# Mutating a nanobody against a Vigna wall-associated receptor kinase domain protein

The target was a wall-associated receptor kinase galacturonan-binding domain-containing protein from Vigna.

Target sequence: MRMWRERSLIVLVFLLHQIDGGDGCSPSSCGKITNISYPFRLKGDPKVCGRYELSCENNITVLSLFSGTFRVEAINYNNFTIRVADPGLQPTNCSLPRYFLSPTNFTDFDYALSPPNLGWYRDWPDDSDKFLYEYIKFLYEYIVFLNCSHGVRGNHKYVSAGGCVNWESKGYMYAFAGDLSAEDLEVGCEVKLVAPTSWWGLDTNNYSYAIIHKALLYGFQLSWIRLACHDRCSYYFDCHFHSSSLRLQCQNQGMT

Starting nanobody, numbered sequentially along the chain: EVQLVESGGGVVQPGGSLRLSCAASGFTFSNSFMYWYRQAAGIERELIAAIKPGGRTYYVDSVKGRFTISRDNSENTMYLQMNSLRAEDTGLYYCARLDGPGGVLFGSDSLSLSWGQGTLVTVSS

This is the structural model for those sequences.
């Protein structure tokens, strides 16, 4: 027990030293998120203390992401992930997401937060936009919200969300989990929202709105491993993460 | 103690079929992203197919429609059904496991992947 705690503390200190810009920056807190440190900082902290700005709003830690503001659920410095959830989602079984997020929102490579397991374009089988879009689509589960002019019958993948709508919608609202093809789109339906989830408990062939809501409440993960690698290595394609030791390792840059 | 053992490789004529298996132990298989890679002589390992814990799949274009990845969580086994095999499919086939939710670097030296020893597939007339 004591040796495990001492090794864990040493590894944690080593990781913070390696990825933290370090210079006079103290960790911050906001609500349940109690260790906000590099690469994150709270609004108002010096910019050197973090690459990604978080806000503390009514004791809730919030990330500005794309066109929206997302509730921070967890930060894991051991595996370089942050998990966020849509602010429209509440711990009831009737809430709905507010923001539209599709695979194209996650294609930025300039040290932005990206889906975990995305990898590097150098190592992809090709570097086409088609590959990137399809692989990002694979990395999350997506929930598609549809507004239909008529009720949908005989399609089990269309689960009603209409009983939970606080919107001024006049149509029939459904949720569809998974990859919506043109053949899956029922006549008179249009896509209103798309939201990702990182929750592995979602079976896209067997679900209710309660299960979809639980998956969306869990939220989705983003990774800063690209930034962590850039901070450690002169060229971020030469960087690897050892999950057993919680270390980033720069590969030798020997070109020959 | 993660172990991944590939089997089912062999020699086959063009247009033939093979089924590869990956027996897994030492981790919770049902919660893992699993991958098939292949390596032709003198070339780096390349991703060919992936499967999520929930069973959704991904294929690179060169194998889409010909190869099918699947998993049996009760047997801790992943499969690759390879149909309409071509000479270009010749190589050493590896199964791989994602070690955690962290970032994954594609390539032979990914720190986030655990590898098997490989099974050889030869497509020749």
């Amino acid at each position: 027990m004591r040796m495990w705690r001492e090794r864990s503390l040493i590894v944690l200190v080593f990781l913070l030293h390696q990825i933290d810009g370090g210079d006079g920056c103290s960790p911050s807190s906001c609500g349940k998120i109690t260790n906000i440190s590099y690469p994150f900082r709270l609004k108002g902290d010096p910019k050197v203390c973090g690459r990604y700005e978080l806000s503390c709003e009514n004791n809730i830690t919030v990330l500005s992401l794309f066109s929206g503001t997302f509730r921070v659920e967890a930060i894991n410095y051991n595996n370089f992930t942050i998990r966020v959830a849509d602010p429209g989602l509440q711990p009831t079984n009737c809430s709905l997401p507010r923001y539209f997020l599709s695979p194209t929102n996650f294609t930025d490579f300039d040290y932005a937060l990206s889906p975990p397991n995305l990898g590097w374009y150098r190592d992809w089988p090709d570097d086409s936009d088609k590959f990137l879009y399809e692989y990002i689509k694979f990395l999350y589960e997506y929930i598609v919200f549809l507004n239909c002019s008529h009720g949908v019958r005989g399609n089990h993948k269309y689960v009603s969300a209409g009983g939970c709508v606080n919107w001024e919608s006049k149509g029939y609202m459904y949720a569809f989990a998974g990859d919506l093809s043109a053949e899956d789109l029922e006549v008179g339906c249009e896509v209103k929202l798309v939201a990702p989830t990182s929750w592995w408990g979602l079976d896209t062939n067997n679900y209710s709105y309660a299960i979809i809501h639980k998956a969306l409440l869990y939220g989705f993960q983003l990774s800063w491993i690209r930034l962590a690698c850039h901070d450690r290595c002169s060229y971020y394609f030469d960087c690897h993460f050892h999950s057993s030791s919680l270390r980033l390792q720069c590969q030798n840059q020997g070109m020959t | 103690e993660v172990q991944l053992v590939e089997s089912g490789g062999g020699v086959v004529q063009p247009g033939g079929s093979l089924r590869l298996s990956c027996a897994a132990s030492g981790f919770t298989f049902s919660n893992s992203f699993m991958y098939w890679y292949r390596q032709a002589a003198g070339i780096e390992r390349e991703l060919i197919a992936a499967i999520k814990p929930g069973g959704r799949t991904y294929y690179v274009d060169s194998v889409k429609g010909r190869f099918t990845i699947s998993r049996d969580n009760s047997e801790n086994t992943m499969y690759l059904q390879m149909n309409s095999l071509r000479a270009e499919d010749t190589g050493l086939y590896y199964c791989a496991r994602l070690d955690g939710p962290g970032g994954v670097l594609f390539g032979s030296d990914s720190l986030s992947l655990s590898w098997g020893q490989g099974t050889l597939v030869t497509v020749s007339s």

All structures and effects on binding described here were computational predictions, not measurements.

## Y58R + L105Y

Y58R + L105Y was predicted to destabilize the complex greatly relative to the starting baseline. In the nanobody's CDR2, Tyr58 had rested against target Phe131, Glu134, Tyr135 and Phe138, while Leu105 in CDR3 only grazed the target. The mutant could not be placed reliably, but arginine's charge plausibly suited this largely aromatic patch poorly.

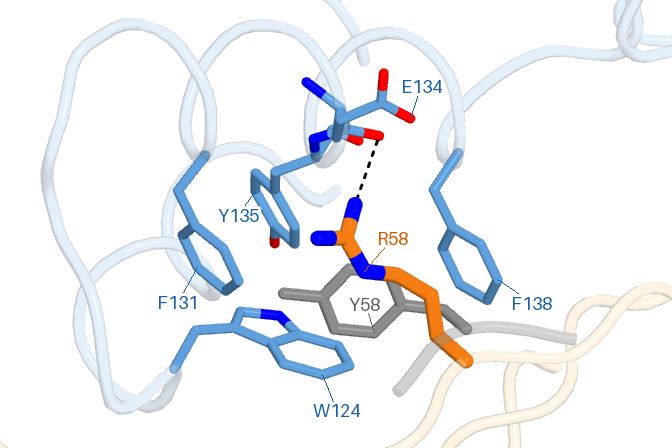
Y58R, with the old side chain gray, the new one orange, and target residues including Phe131, Tyr135 and Phe138 blue. Only one of the repeated predictions is pictured each time, with dashes for its possible hydrogen bonds; the text follows the consensus of the predictions, so the two can differ.

## Y58E + F106K

Y58E + F106K was also predicted to be severely damaging, and its binding geometry was uncertain. Glutamate removed the ring at position 58 and may have repelled target Glu134. CDR3 Phe106 had only brushed target Trp120 and Asp123.

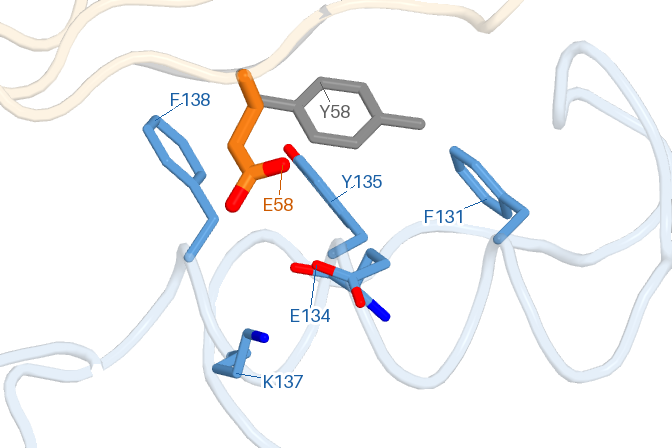
Y58E beside target Phe131, Glu134, Tyr135 and Phe138.

## R56N + L111H

R56N + L111H was predicted to be tolerated, without gain, so the baseline stayed. CDR2 Arg56's salt bridge to target Glu141 became a hydrogen bond, and histidine in CDR3 lay against target His240 as leucine had. Both replacements apparently offered adequate substitute contacts.

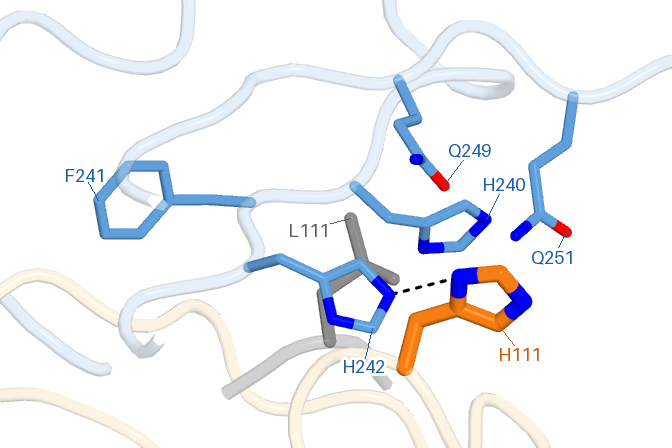
L111H near target His240, Phe241 and His242.

## P53S + P101Y

A large predicted destabilization followed P53S + P101Y. CDR2 Pro53 had leaned on target Trp200, while CDR3 Pro101 skimmed the surface around target Asn79. No dependable arrangement emerged, but replacing both prolines may have loosened the loops.

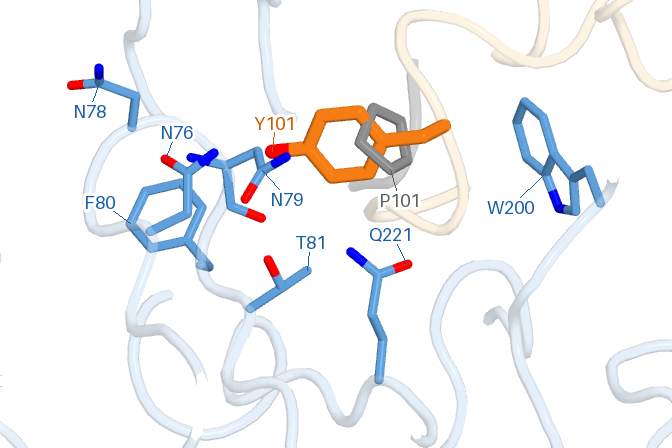
P101Y near target Asn79, Thr81 and Gln221.

## P101Q + V104N

P101Q + V104N was predicted to be damaging. Both CDR3 residues had made only marginal contact, Val104 with target Trp120. With the mutant's placement unresolved, the contacts did not explain the loss.

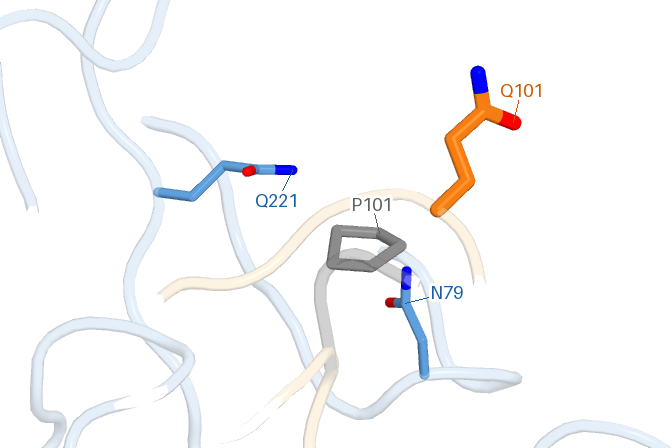
P101Q beside target Asn79 and Gln221.

## Y58K + G102M

Y58K + G102M was predicted to weaken the complex sharply. The model was too uncertain to show new contacts, but charge had again replaced the ring facing the target's aromatic patch. Methionine also added bulk to CDR3 near target Pro116 and Asn117, so either mutation could have contributed.

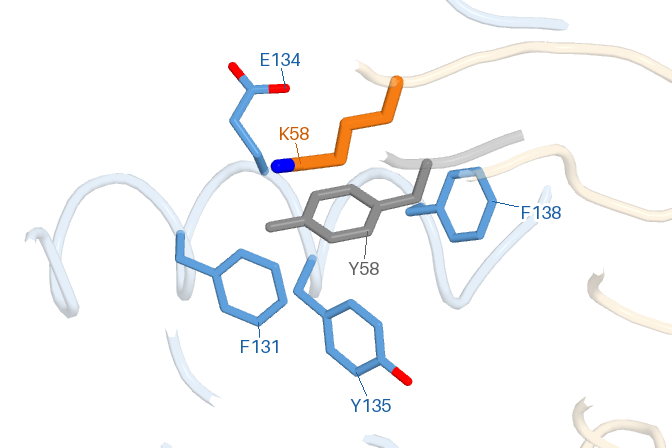
Y58K with target Phe131, Glu134, Tyr135 and Phe138.

## K52M + L111Q

The prediction for K52M + L111Q was strongly unfavorable, with no trustworthy binding mode. CDR2 Lys52 had hydrogen-bonded to the backbone of target Phe138 and Tyr140 and formed a salt bridge with Glu141. Methionine lacks the amino group those interactions need, which probably mattered more than glutamine's arrival beside target His240.

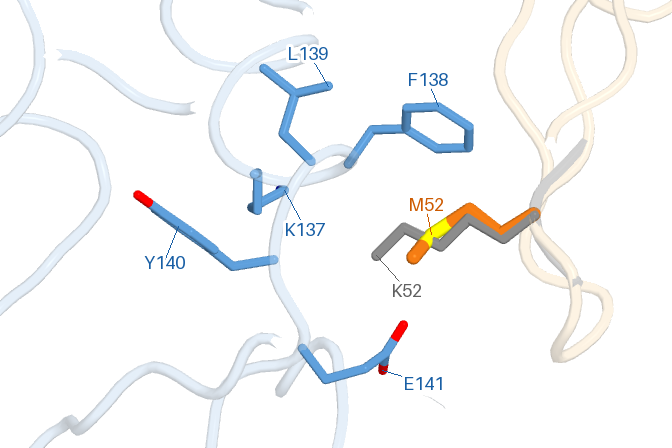
K52M beside target Phe138, Tyr140 and Glu141.

## Y58F + L111S

Y58F + L111S was predicted to stabilize the complex and became the baseline. The nanobody shifted, with Phe58 keeping tyrosine's packing partners and Ser111 only grazing target His240. The tyrosine hydroxyl thus seemed dispensable, although the gain could not be assigned to either mutation alone.

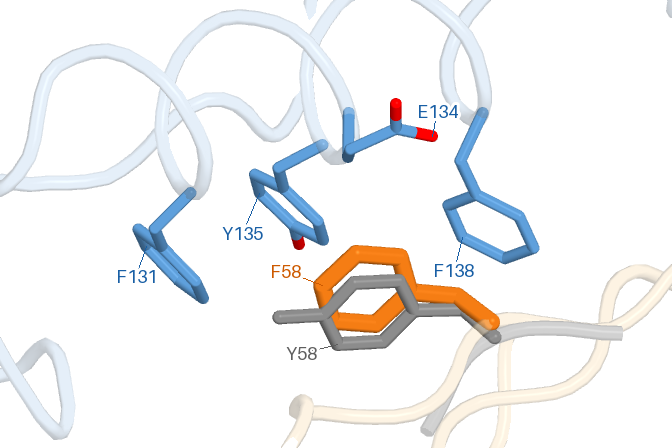
Y58F with target Phe131, Glu134, Tyr135 and Phe138.

## Y35R + P53I

Y35R + P53I was predicted to be highly damaging. Despite a shift in position, Arg35 in CDR1 preserved the hydrogen bond to target Tyr135, and Ile53 still met target Trp200. These contacts left the loss unexplained; a partly buried charge or an altered CDR2 shape might have contributed.

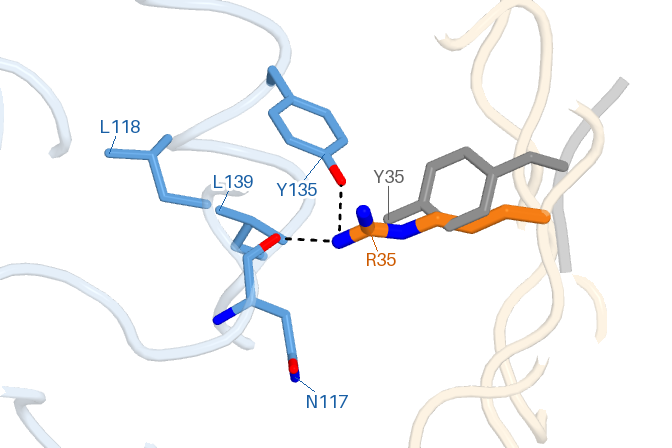
Y35R near target Leu118, Tyr135 and Leu139.

## F58N + P101G

F58N + P101G was predicted to destabilize the complex greatly, leaving its geometry in doubt. Pro101 had no consistent target contact in this baseline, although glycine could have made CDR3 floppier. Small, polar asparagine probably could not replace Phe58 against the target's aromatic rings.

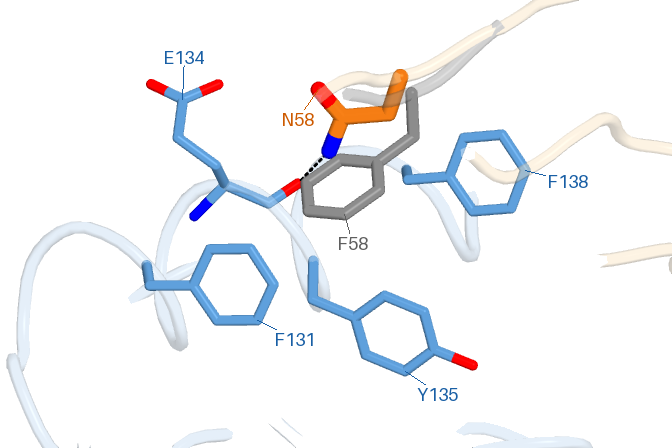
F58N beside target Phe131, Tyr135 and Phe138.

## D99N + G107V

D99N + G107V brought a large predicted loss of stability. In CDR3, Asn99 lost aspartate's hydrogen bond to target Ser243, while Val107 gained packing against target Asn117 and Ile225. The lost bond, or strain from replacing a flexible glycine, may have outweighed that packing.

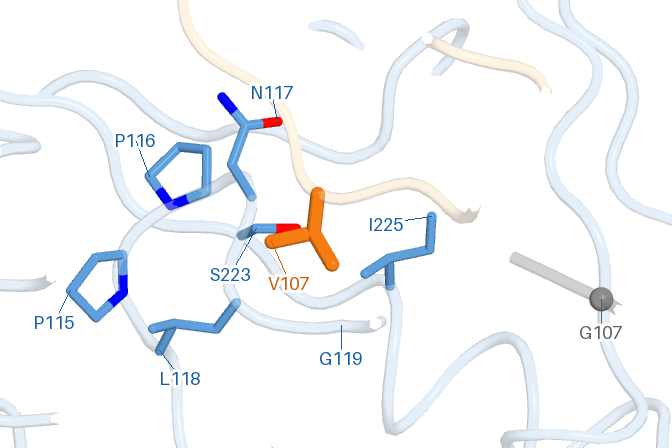
G107V near target Asn117, Ser223 and Ile225.

## R56I + G107S

R56I + G107S was predicted to destabilize the complex. Ile56 gave up the salt bridge to target Glu141 and merely brushed Phe138. Ser107 gained a backbone hydrogen bond to target Asn117, but the nanobody moved and its Tyr35 lost the bond to target Tyr135. Unlike the earlier asparagine, isoleucine offered Glu141 no polar partner, a possible cause.

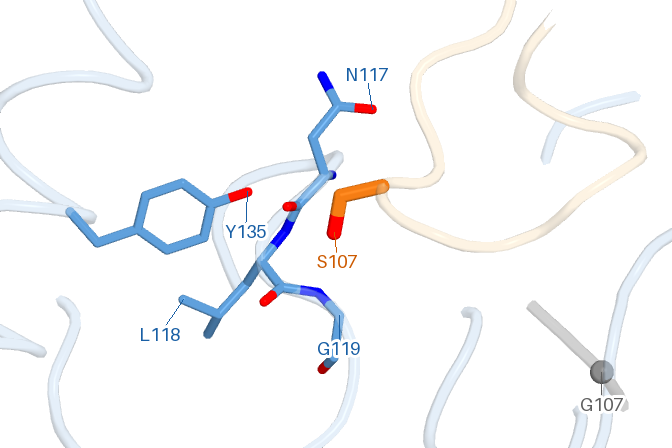
G107S near target Asn117, Gly119 and Tyr135.

## F58D + S110P

F58D + S110P was predicted to be severely damaging, and no credible placement emerged. Aspartate likely fitted poorly among the target's aromatic rings and near its Glu134. Proline may also have distorted CDR3 where Ser110 had skirted target Cys239 and His240.

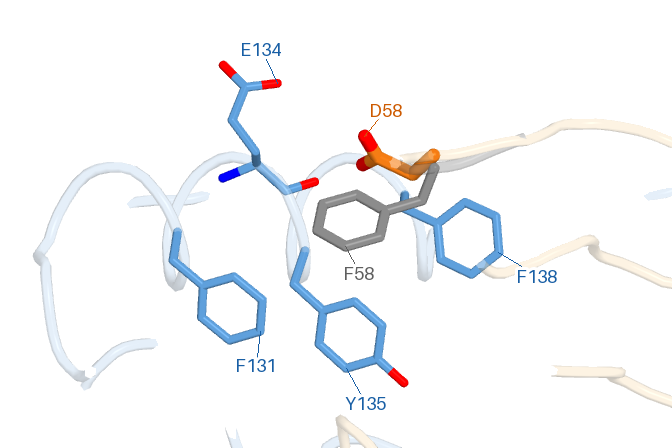
F58D beside target Phe131, Glu134 and Phe138.

## F58A + D99K

F58A + D99K was predicted to be damaging. The nanobody adopted a different orientation, with Ala58 reaching only Phe138 of the target patch. Lys99 lost the hydrogen bond to target Ser243 and found no lasting partner. Both losses plausibly contributed.

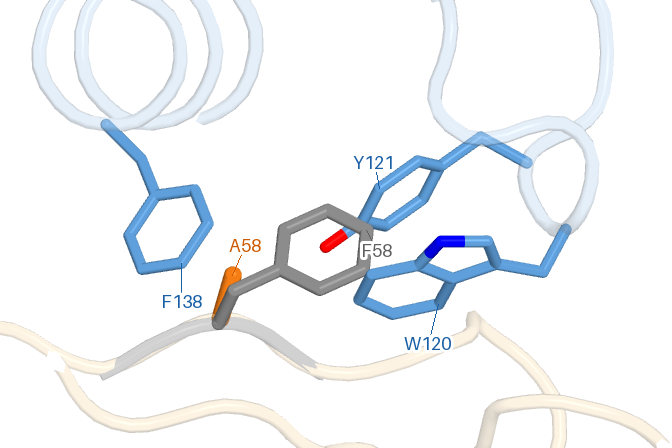
F58A with target Trp120, Tyr121 and Phe138.

## L98I + D109L

L98I + D109L was predicted to be advantageous, and both CDR3 mutations joined the baseline. Ile98 retained packing against target Asn117, while Leu109 lightly touched target His240 where aspartate had made no regular contact. These small differences explained little; removing a charge, or the accompanying shift of the nanobody, may have helped.

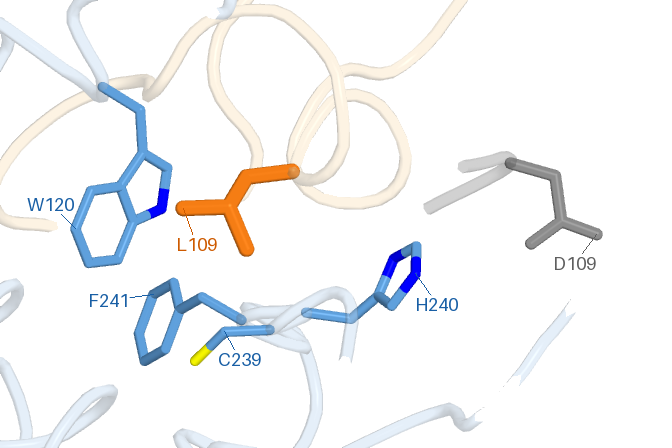
D109L near target Trp120, Cys239 and His240.

## G102A + G103R

G102A + G103R was predicted to lower the complex's stability. In CDR3, Gly103's backbone hydrogen bond to target Asn117 gave way to arginine packing against Pro116 and Asn117, while Ala102 remained peripheral. Nanobody Ser111 gained a hydrogen bond to target His240, but the loop may have needed backbone angles that favor glycine.

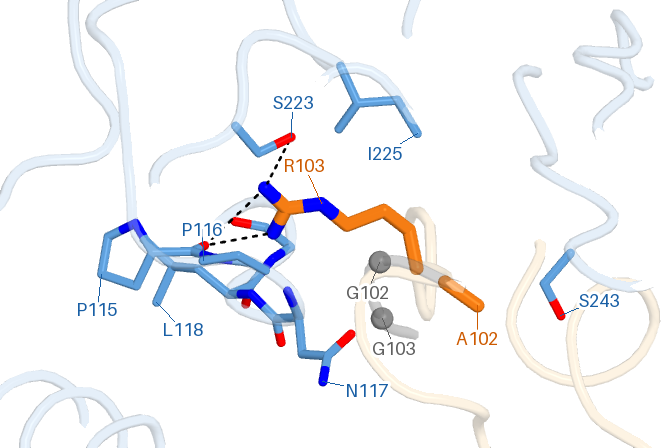
G102A + G103R near target Pro116, Asn117 and Ser243.

## G54N + L105N

G54N + L105N was predicted to stabilize the complex and was retained. Where glycine had barely reached target Trp200, Asn54 in CDR2 packed against it and hydrogen-bonded to target Glu141. Asn105, like leucine, made only light contact. As the nanobody shifted, its Phe106 met target Asn79, Leu109 met target Trp120, and Ser110 hydrogen-bonded to target Asp123. The gain could therefore have come from either loop.

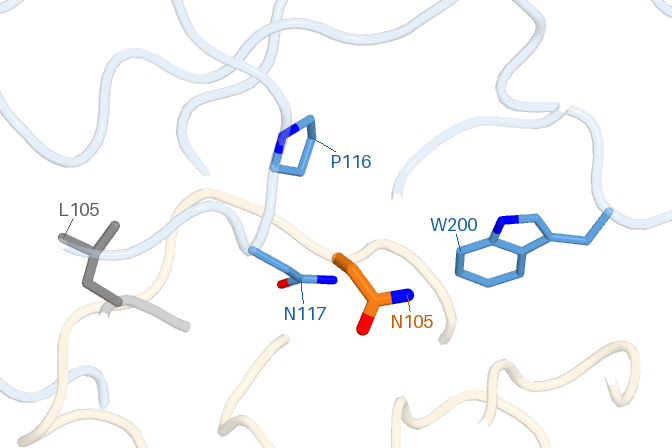
L105N near target Pro116, Asn117 and Trp200.

## G54N + Y58F + L98I + L105N + D109L + L111S

The best design carried these six mutations. It was predicted to form a far more stable complex than the starting nanobody, with moderate confidence in the modelled interface.

Final sequence: EVQLVESGGGVVQPGGSLRLSCAASGFTFSNSFMYWYRQAAGIERELIAAIKPNGRTFYVDSVKGRFTISRDNSENTMYLQMNSLRAEDTGLYYCARIDGPGGVNFGSLSSSLSWGQGTLVTVSS

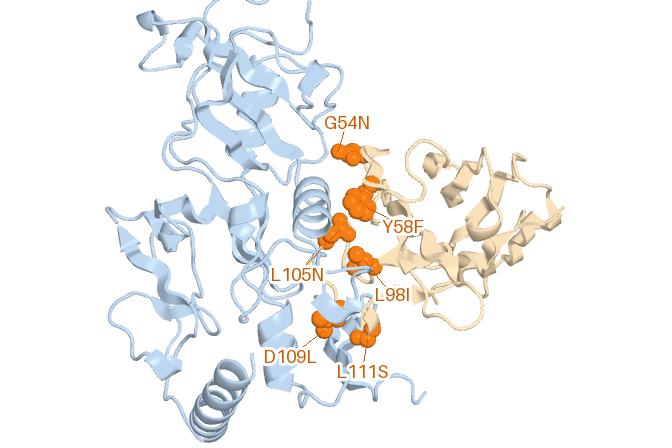
The final complex, with the target pale blue, the nanobody pale orange and mutated side chains as orange spheres.

The predictions favored an interface built around CDR2: an aromatic ring at 58 against target Phe131, Tyr135 and Phe138, and hydrogen-bond donors at 52, 54 and 56 (lysine, asparagine and arginine) around target Glu141. Nanobody Phe33 and Pro53 covered target Trp200, Tyr35 bonded to target Tyr135, and framework Asp61 paired with target Lys130. In CDR3, the favored design had aliphatic residues at 98 and 109, against target Asn117 and Trp120 respectively, and serines at 110 and 111 bonding to target Asp123 and the Cys239 backbone.

The predictions disfavored designs with charged or small residues at 58, nonpolar residues at 52 or 56, or replacements for Asp99, Pro53, Pro101 or the CDR3 glycines. Because mutations always came in pairs, these preferences remained inferences, best supported at position 58.